# Side-chain swaps in a minibinder against a Novosphingobium DUF465 protein

A lone histidine stood among the alanines and leucines of the binding site, on a helix preceded by an acidic loop. The target was a DUF465 domain-containing protein from Novosphingobium, and the binder was a 67-residue helical minibinder. Nothing was assayed; all structures and binding outcomes were computed.

Target sequence: MTHVPGDLKDAFPDDAALLHALKLGNAHVHRLVEEYHALNHAVHRIESEVAPSSDQHVEALKKQRLAVLDALAEQLVLAKAG

Starting binder: SMSEEEKRRLAGRLMKEIIRLANKLPERNRRFVPIFFAIAGGQPLDTALEILEGTIEIFEEMIEEMQ

Here is the predicted structure of the unmutated complex.
Amino acid sequence: MTHVPGDLKDAFPDDAALLHALKLGNAHVHRLVEEYHALNHAVHRIESEVAPSSDQHVEALKKQRLAVLDALAEQLVLAKAG
Amino acid sequence: SMSEEEKRRLAGRLMKEIIRLANKLPERNRRFVPIFFAIAGGQPLDTALEILEGTIEIFEEMIEEMQ
């Protein structure tokens, strides 16, 4: 399968199994994972295309992606503590 | 498709396999095996199987990357 930059496995390499389990066992985590993938795909398409897009729009998407990534990191911390 | 009894037997075998694979991983990875089992145990059987099967695949990949 073609590797997409910013894959969650790359962000959380030691916690990939925990994230997999949480995605399937926790609806909130499932929604966060789906949101991350959508944002990451959107950013990748803009950065891969020759046609220009608004720098402000791309930067807003990147900020949203980072916020979702931080929320996933928090969910991993909570799962490890529980 | 598999019966409920066959699914339960499969889940048991997958859990044993996860323990076996986890023993090949650094402590930072294997210490969370009880958490995987707790999450899976709180789910419908089909979802539990998906969690267990994916955990095996991820552990196998981690072990392969160490070599």

Each mutant was made from, and compared with, the best design so far, called the template.

## 1. Ile51Leu

Ile51, on binder helix 3, rested against target Ala21 and Leu24. Ile51Leu behaved in the model as a severely compromised binder. It could not be placed reliably on the target, suggesting that this spot depended on isoleucine's shape as well as its hydrophobicity.

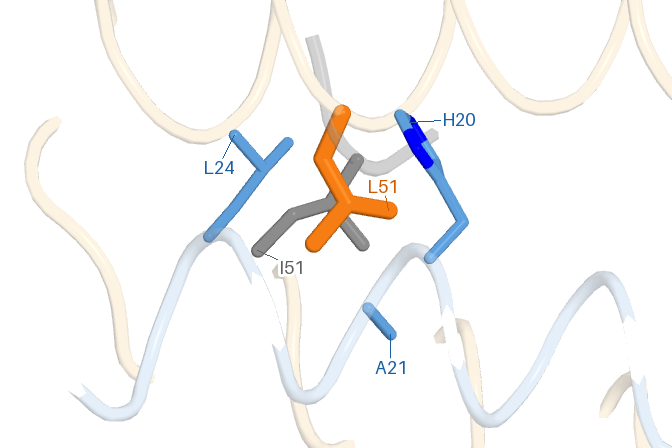
Ile51Leu near target His20, Ala21 and Leu24, with the old side chain gray, the new one orange and target residues blue. Each close-up shows one of several predicted models, with close polar atoms joined by dashes; the text counts only contacts that most of the models share.

## 2. Ile58Leu

Further along helix 3, Ile58 lay against target Ala16, Ala17 and His20. For Ile58Leu, the predicted strength of binding shrank sharply. No dependable bound structure emerged. Moving the side-chain branch one carbon outward probably spoiled a close fit.

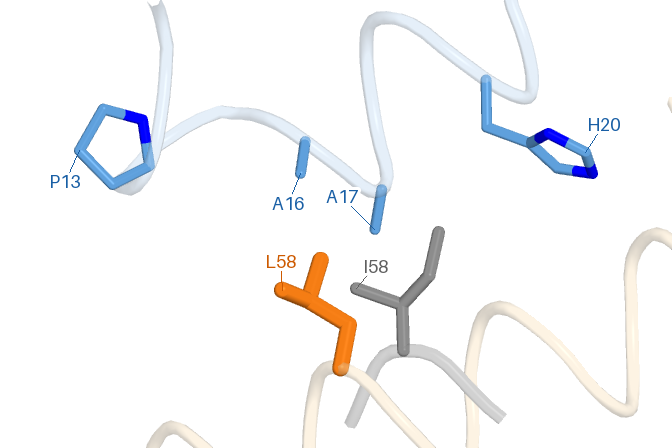
Ile58Leu beside target Pro13, Ala16, Ala17 and His20.

## 3. Phe32Asn

Phe32, on binder helix 2, leaned on target Lys80. In the Phe32Asn mutant, modelled binding was enhanced, and it became the template. Asn32 hydrogen-bonded to target Asp15, while binder Arg28 settled against its salt-bridge partner, target Asp14. A small amide probably suited the acidic loop better than an aromatic ring.

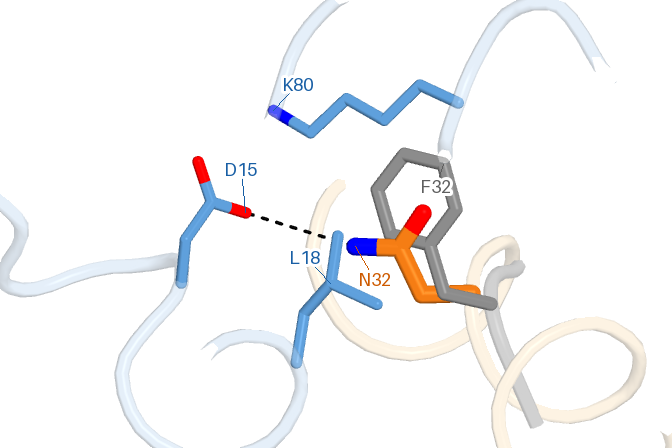
Phe32Asn with target Asp15, Leu18 and Lys80.

## 4. Glu61Leu

Glu61, on helix 3, formed a salt bridge with target Lys9. With Glu61Leu present, the binder's predicted hold stayed about the same, and the swap was not kept. Leu61 found no lasting partner. The bridge apparently contributed little, as is common for ion pairs exposed to water.

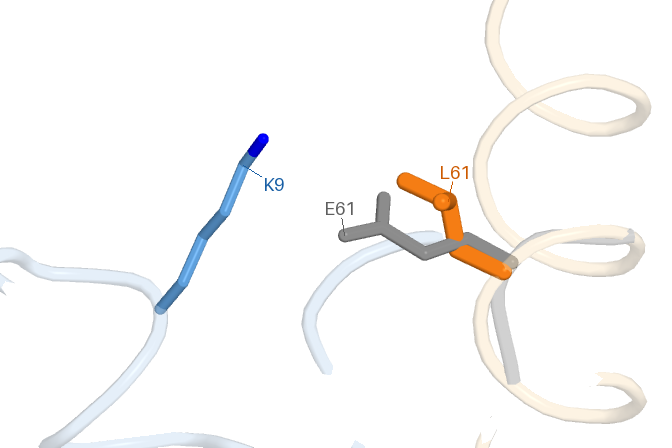
Glu61Leu and target Lys9.

## 5. Gly54Ser

Gly54, in the middle of helix 3, grazed target His20. Computed affinity following Gly54Ser turned out lower. Ser54 brushed target His20 and Leu24, and binder Phe36 reached Ala21, but binder Glu50 lost its backbone hydrogen bond to His20 and binder Ile58 left Ala16. Even a small side chain may have nudged the helices apart.

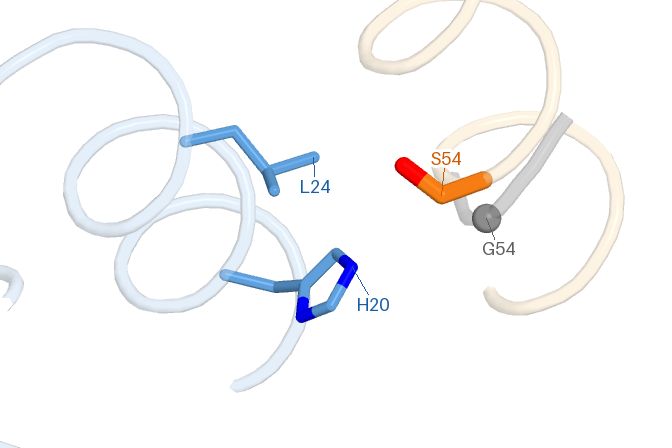
Gly54Ser near target His20 and Leu24.

## 6. Ile58Thr

The template's Ile58 covered target Ala16, Ala17 and His20. After Ile58Thr, the binder showed a large loss in predicted affinity. Thr58 kept both alanines but lost His20, as did the backbone hydrogen bond from binder Glu50, although binder Phe36 gained target Ala21. Threonine branches like isoleucine but is shorter and polar. Together with the leucine mutant, this suggested a need for both shape and nonpolar reach.

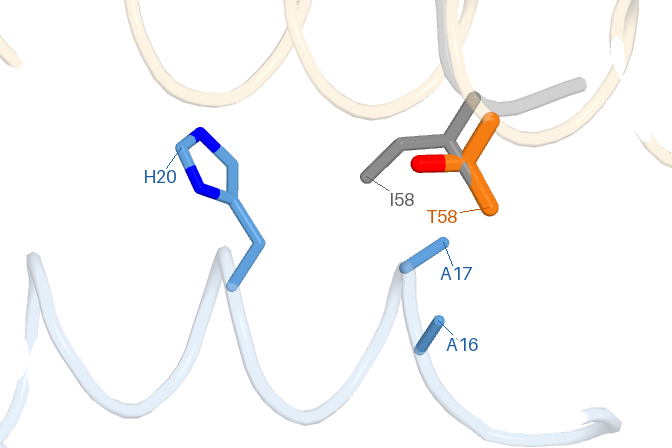
Ile58Thr with target Ala16, Ala17 and His20.

## 7. Gly54Leu

Binder Gly54 made only glancing contact with target His20. Gly54Leu behaved as a far weaker binder in the prediction. The model found no convincing docked arrangement. Leucine probably worsened the crowding inferred for serine, where helix 3 passed close to the target.

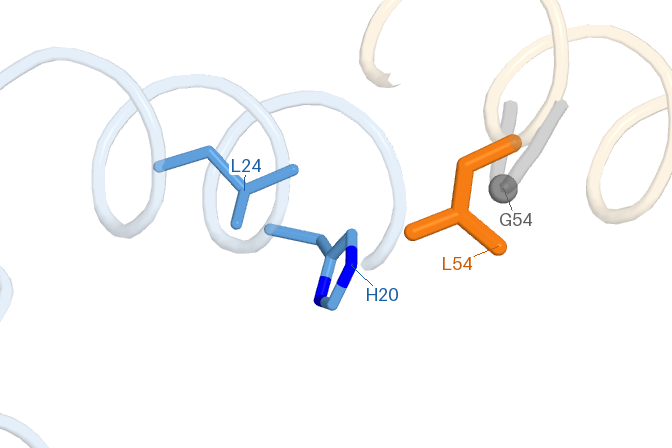
Gly54Leu beside target His20 and Leu24.

## 8. Ile35Tyr

Ile35, on helix 2, sat against target Leu18. For Ile35Tyr, the computed strength of binding fell. Tyr35 left Leu18 to lie against target Lys80 and hydrogen-bond to its backbone, while binder Asn29 and Asn32 gained hydrogen bonds to target Asp14. These polar additions apparently did not repay the lost hydrophobic contact.

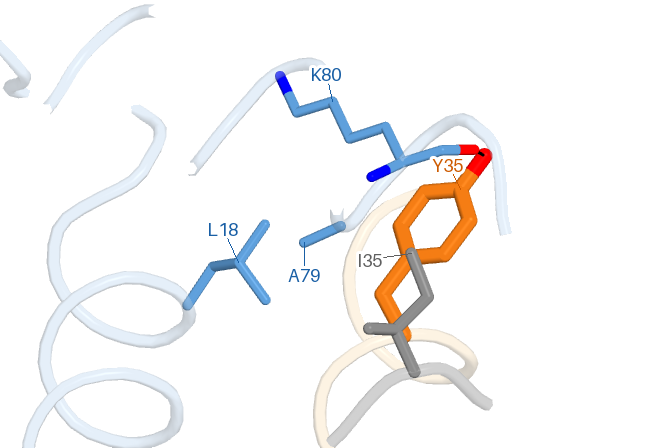
Ile35Tyr with target Leu18, Ala79 and Lys80.

## 9. Ile51Asn

Binder Ile51 spanned target Ala21 and Leu24. In the Ile51Asn mutant, predicted binding was greatly diminished. No trustworthy complex was obtained. Burying an amide against nonpolar side chains was probably costly, and asparagine, like leucine, lacked isoleucine's branching next to the backbone.

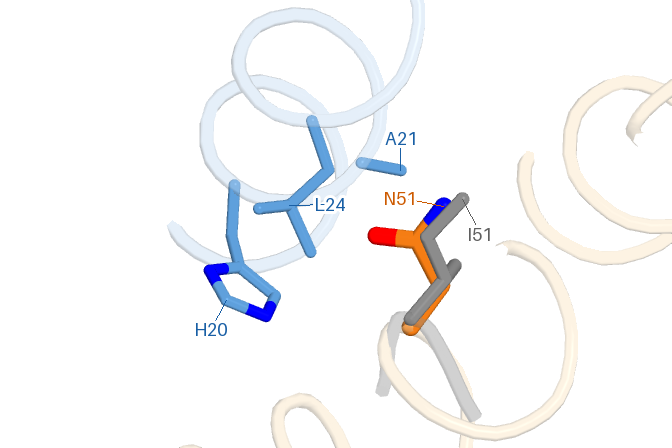
Ile51Asn near target His20, Ala21 and Leu24.

## 10. Thr55Gln

Thr55, on helix 3, lightly touched target Ala17 and His20. With Thr55Gln present, the modelled hold on the target loosened drastically. The binder's placement became uncertain, leaving no contacts to interpret. Glutamine may have been too long for the space between the helices.

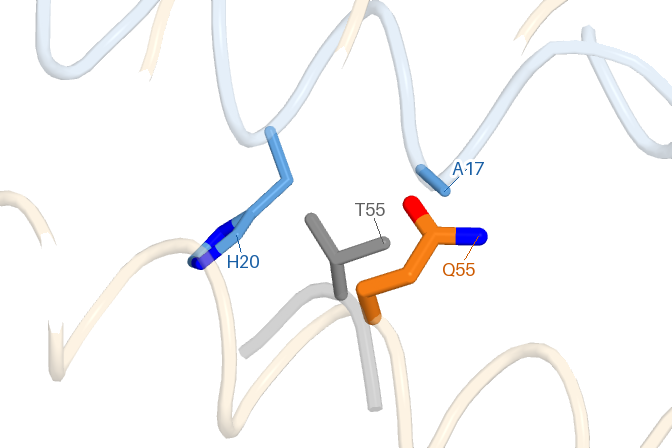
Thr55Gln beside target Ala17 and His20.

## 11. Asn29Val

Asn29, on helix 2, hydrogen-bonded to the backbone of target Asp14. Predicted affinity following Asn29Val turned out higher, and the swap joined Phe32Asn in the template. Val29 nestled against Asp14, and binder Thr55 closed onto target Ala17. A compact nonpolar group may have seated the binder better, while the old hydrogen bond offered little over bonding to water.

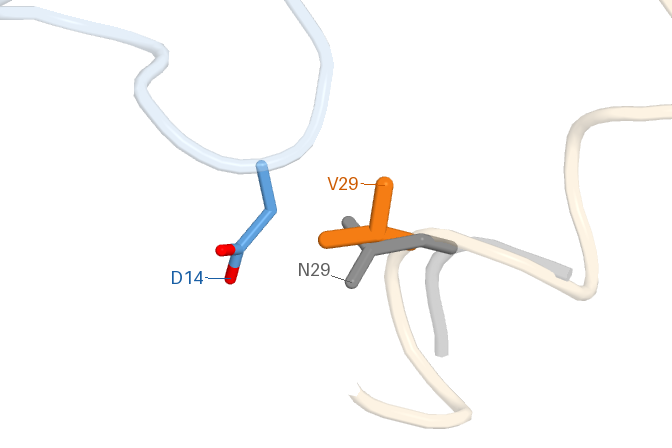
Asn29Val and target Asp14.

## 12. Ile35Gln

In this template, Ile35 contacted both Leu18 and Lys80 of the target. After Ile35Gln, the binder showed a loss in computed affinity. Gln35 only skimmed target Leu18, Ala79 and Gly82. As with tyrosine, giving up firm nonpolar contact with Leu18 was the likely cost.

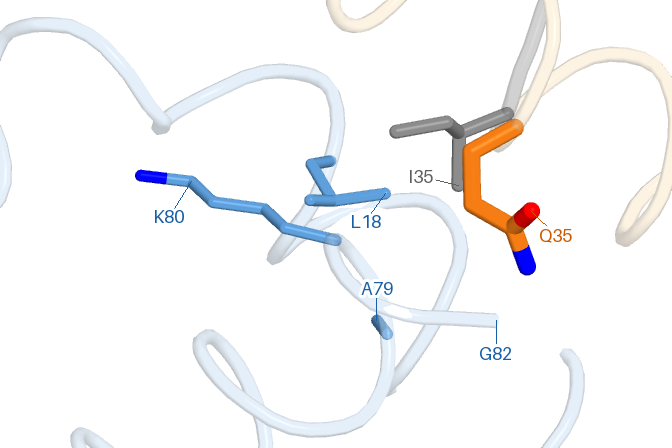
Ile35Gln with target Leu18, Ala79, Lys80 and Gly82.

## 13. Val29Lys

Binder Val29 rested on target Asp14. Val29Lys behaved in the model as a compromised binder. Lys29 kept that contact, adding a salt bridge to Asp14 and a hydrogen bond to the backbone of target Pro13, but binder Thr55 no longer pressed against target Ala17. As with asparagine here, polar bonds seemed to be worth less than snug seating.

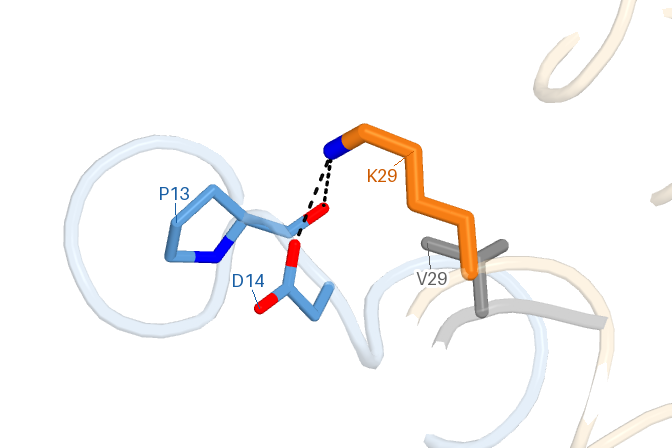
Val29Lys near target Pro13 and Asp14.

## 14. Glu61Asp

Binder Glu61 still paired with target Lys9. For Glu61Asp, the predicted strength of binding persisted at about the same level, and the template kept glutamate. The shorter Asp61 made no stable target contact, while binder Asn32 gained a hydrogen bond to the backbone of target Asp14. The salt bridge again appeared dispensable.

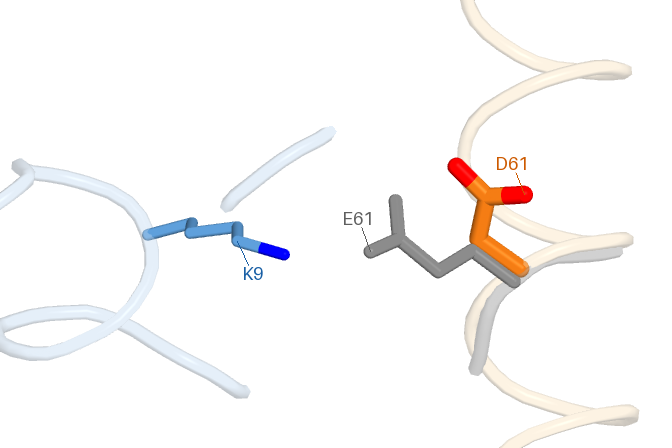
Glu61Asp and target Lys9.

## 15. Ile39Leu

Ile39, on helix 2, lay over target Ala21 and Leu22. In the Ile39Leu mutant, modelled binding was diminished. Leu39 met the same partners, but binder Phe36 lost target Leu18. The altered branching may have disturbed packing one helical turn away.

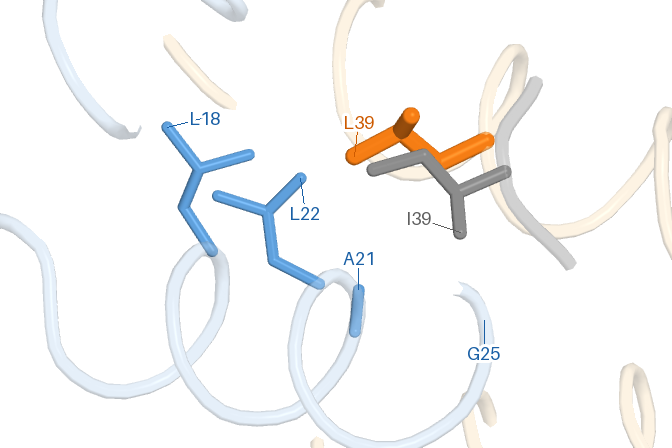
Ile39Leu with target Leu18, Ala21, Leu22 and Gly25.

## 16. Phe36Ile

Phe36, on helix 2, covered target Ala17 and Leu18. With Phe36Ile present, the predicted hold tightened, and the swap was kept. Ile36 retained both partners and added target Ala21, while binder Ile35 reached target Ala79. The smaller branched side chain probably let helix 2 fit this alanine-rich face more closely.

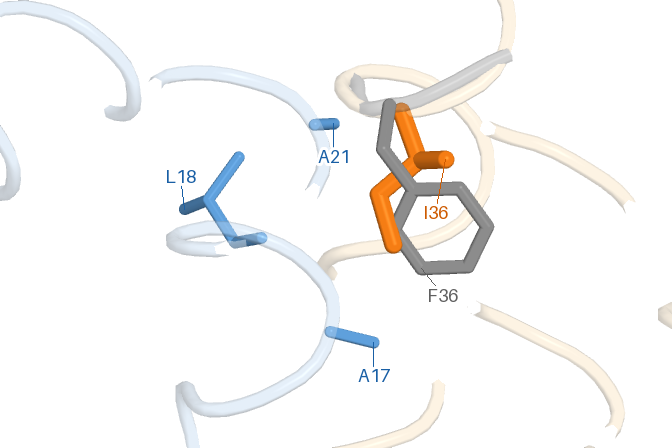
Phe36Ile beside target Ala17, Leu18 and Ala21.

## What the predictions favored

The best design of the series was Asn29Val + Phe32Asn + Phe36Ile, with a confidently modelled interface and predicted binding far better than that of the start.

Final binder: SMSEEEKRRLAGRLMKEIIRLANKLPERVRRNVPIIFAIAGGQPLDTALEILEGTIEIFEEMIEEMQ

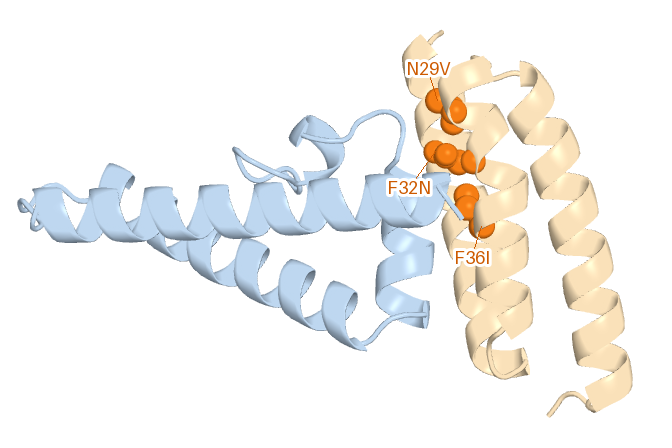
The final complex, with the target pale blue, the binder pale orange and the side chains from Asn29Val + Phe32Asn + Phe36Ile as orange spheres.

The predictions favored isoleucines at binder positions 35, 36, 39, 51 and 58, covering the target helix from Ala16 to Leu24. Shape appeared to matter, since even leucine lowered predicted binding at 39, and did so severely at 51 and 58. Aromatic rings at 35 and 36 and polar groups at 35, 51 and 58 also fared worse than isoleucine.

Opposite target His20, the model preferred glycine at binder position 54 and threonine at 55 to the larger residues tried. Beside target Asp14 and Asp15, it favored a compact nonpolar valine at 29 and a small hydrogen-bonding asparagine at 32. Binder Arg28 paired with Asp14 but was never varied, and position 61 tolerated losing its salt bridge. The changes to avoid, by these predictions, were crowding His20 and trading close nonpolar packing for extra polar bonds.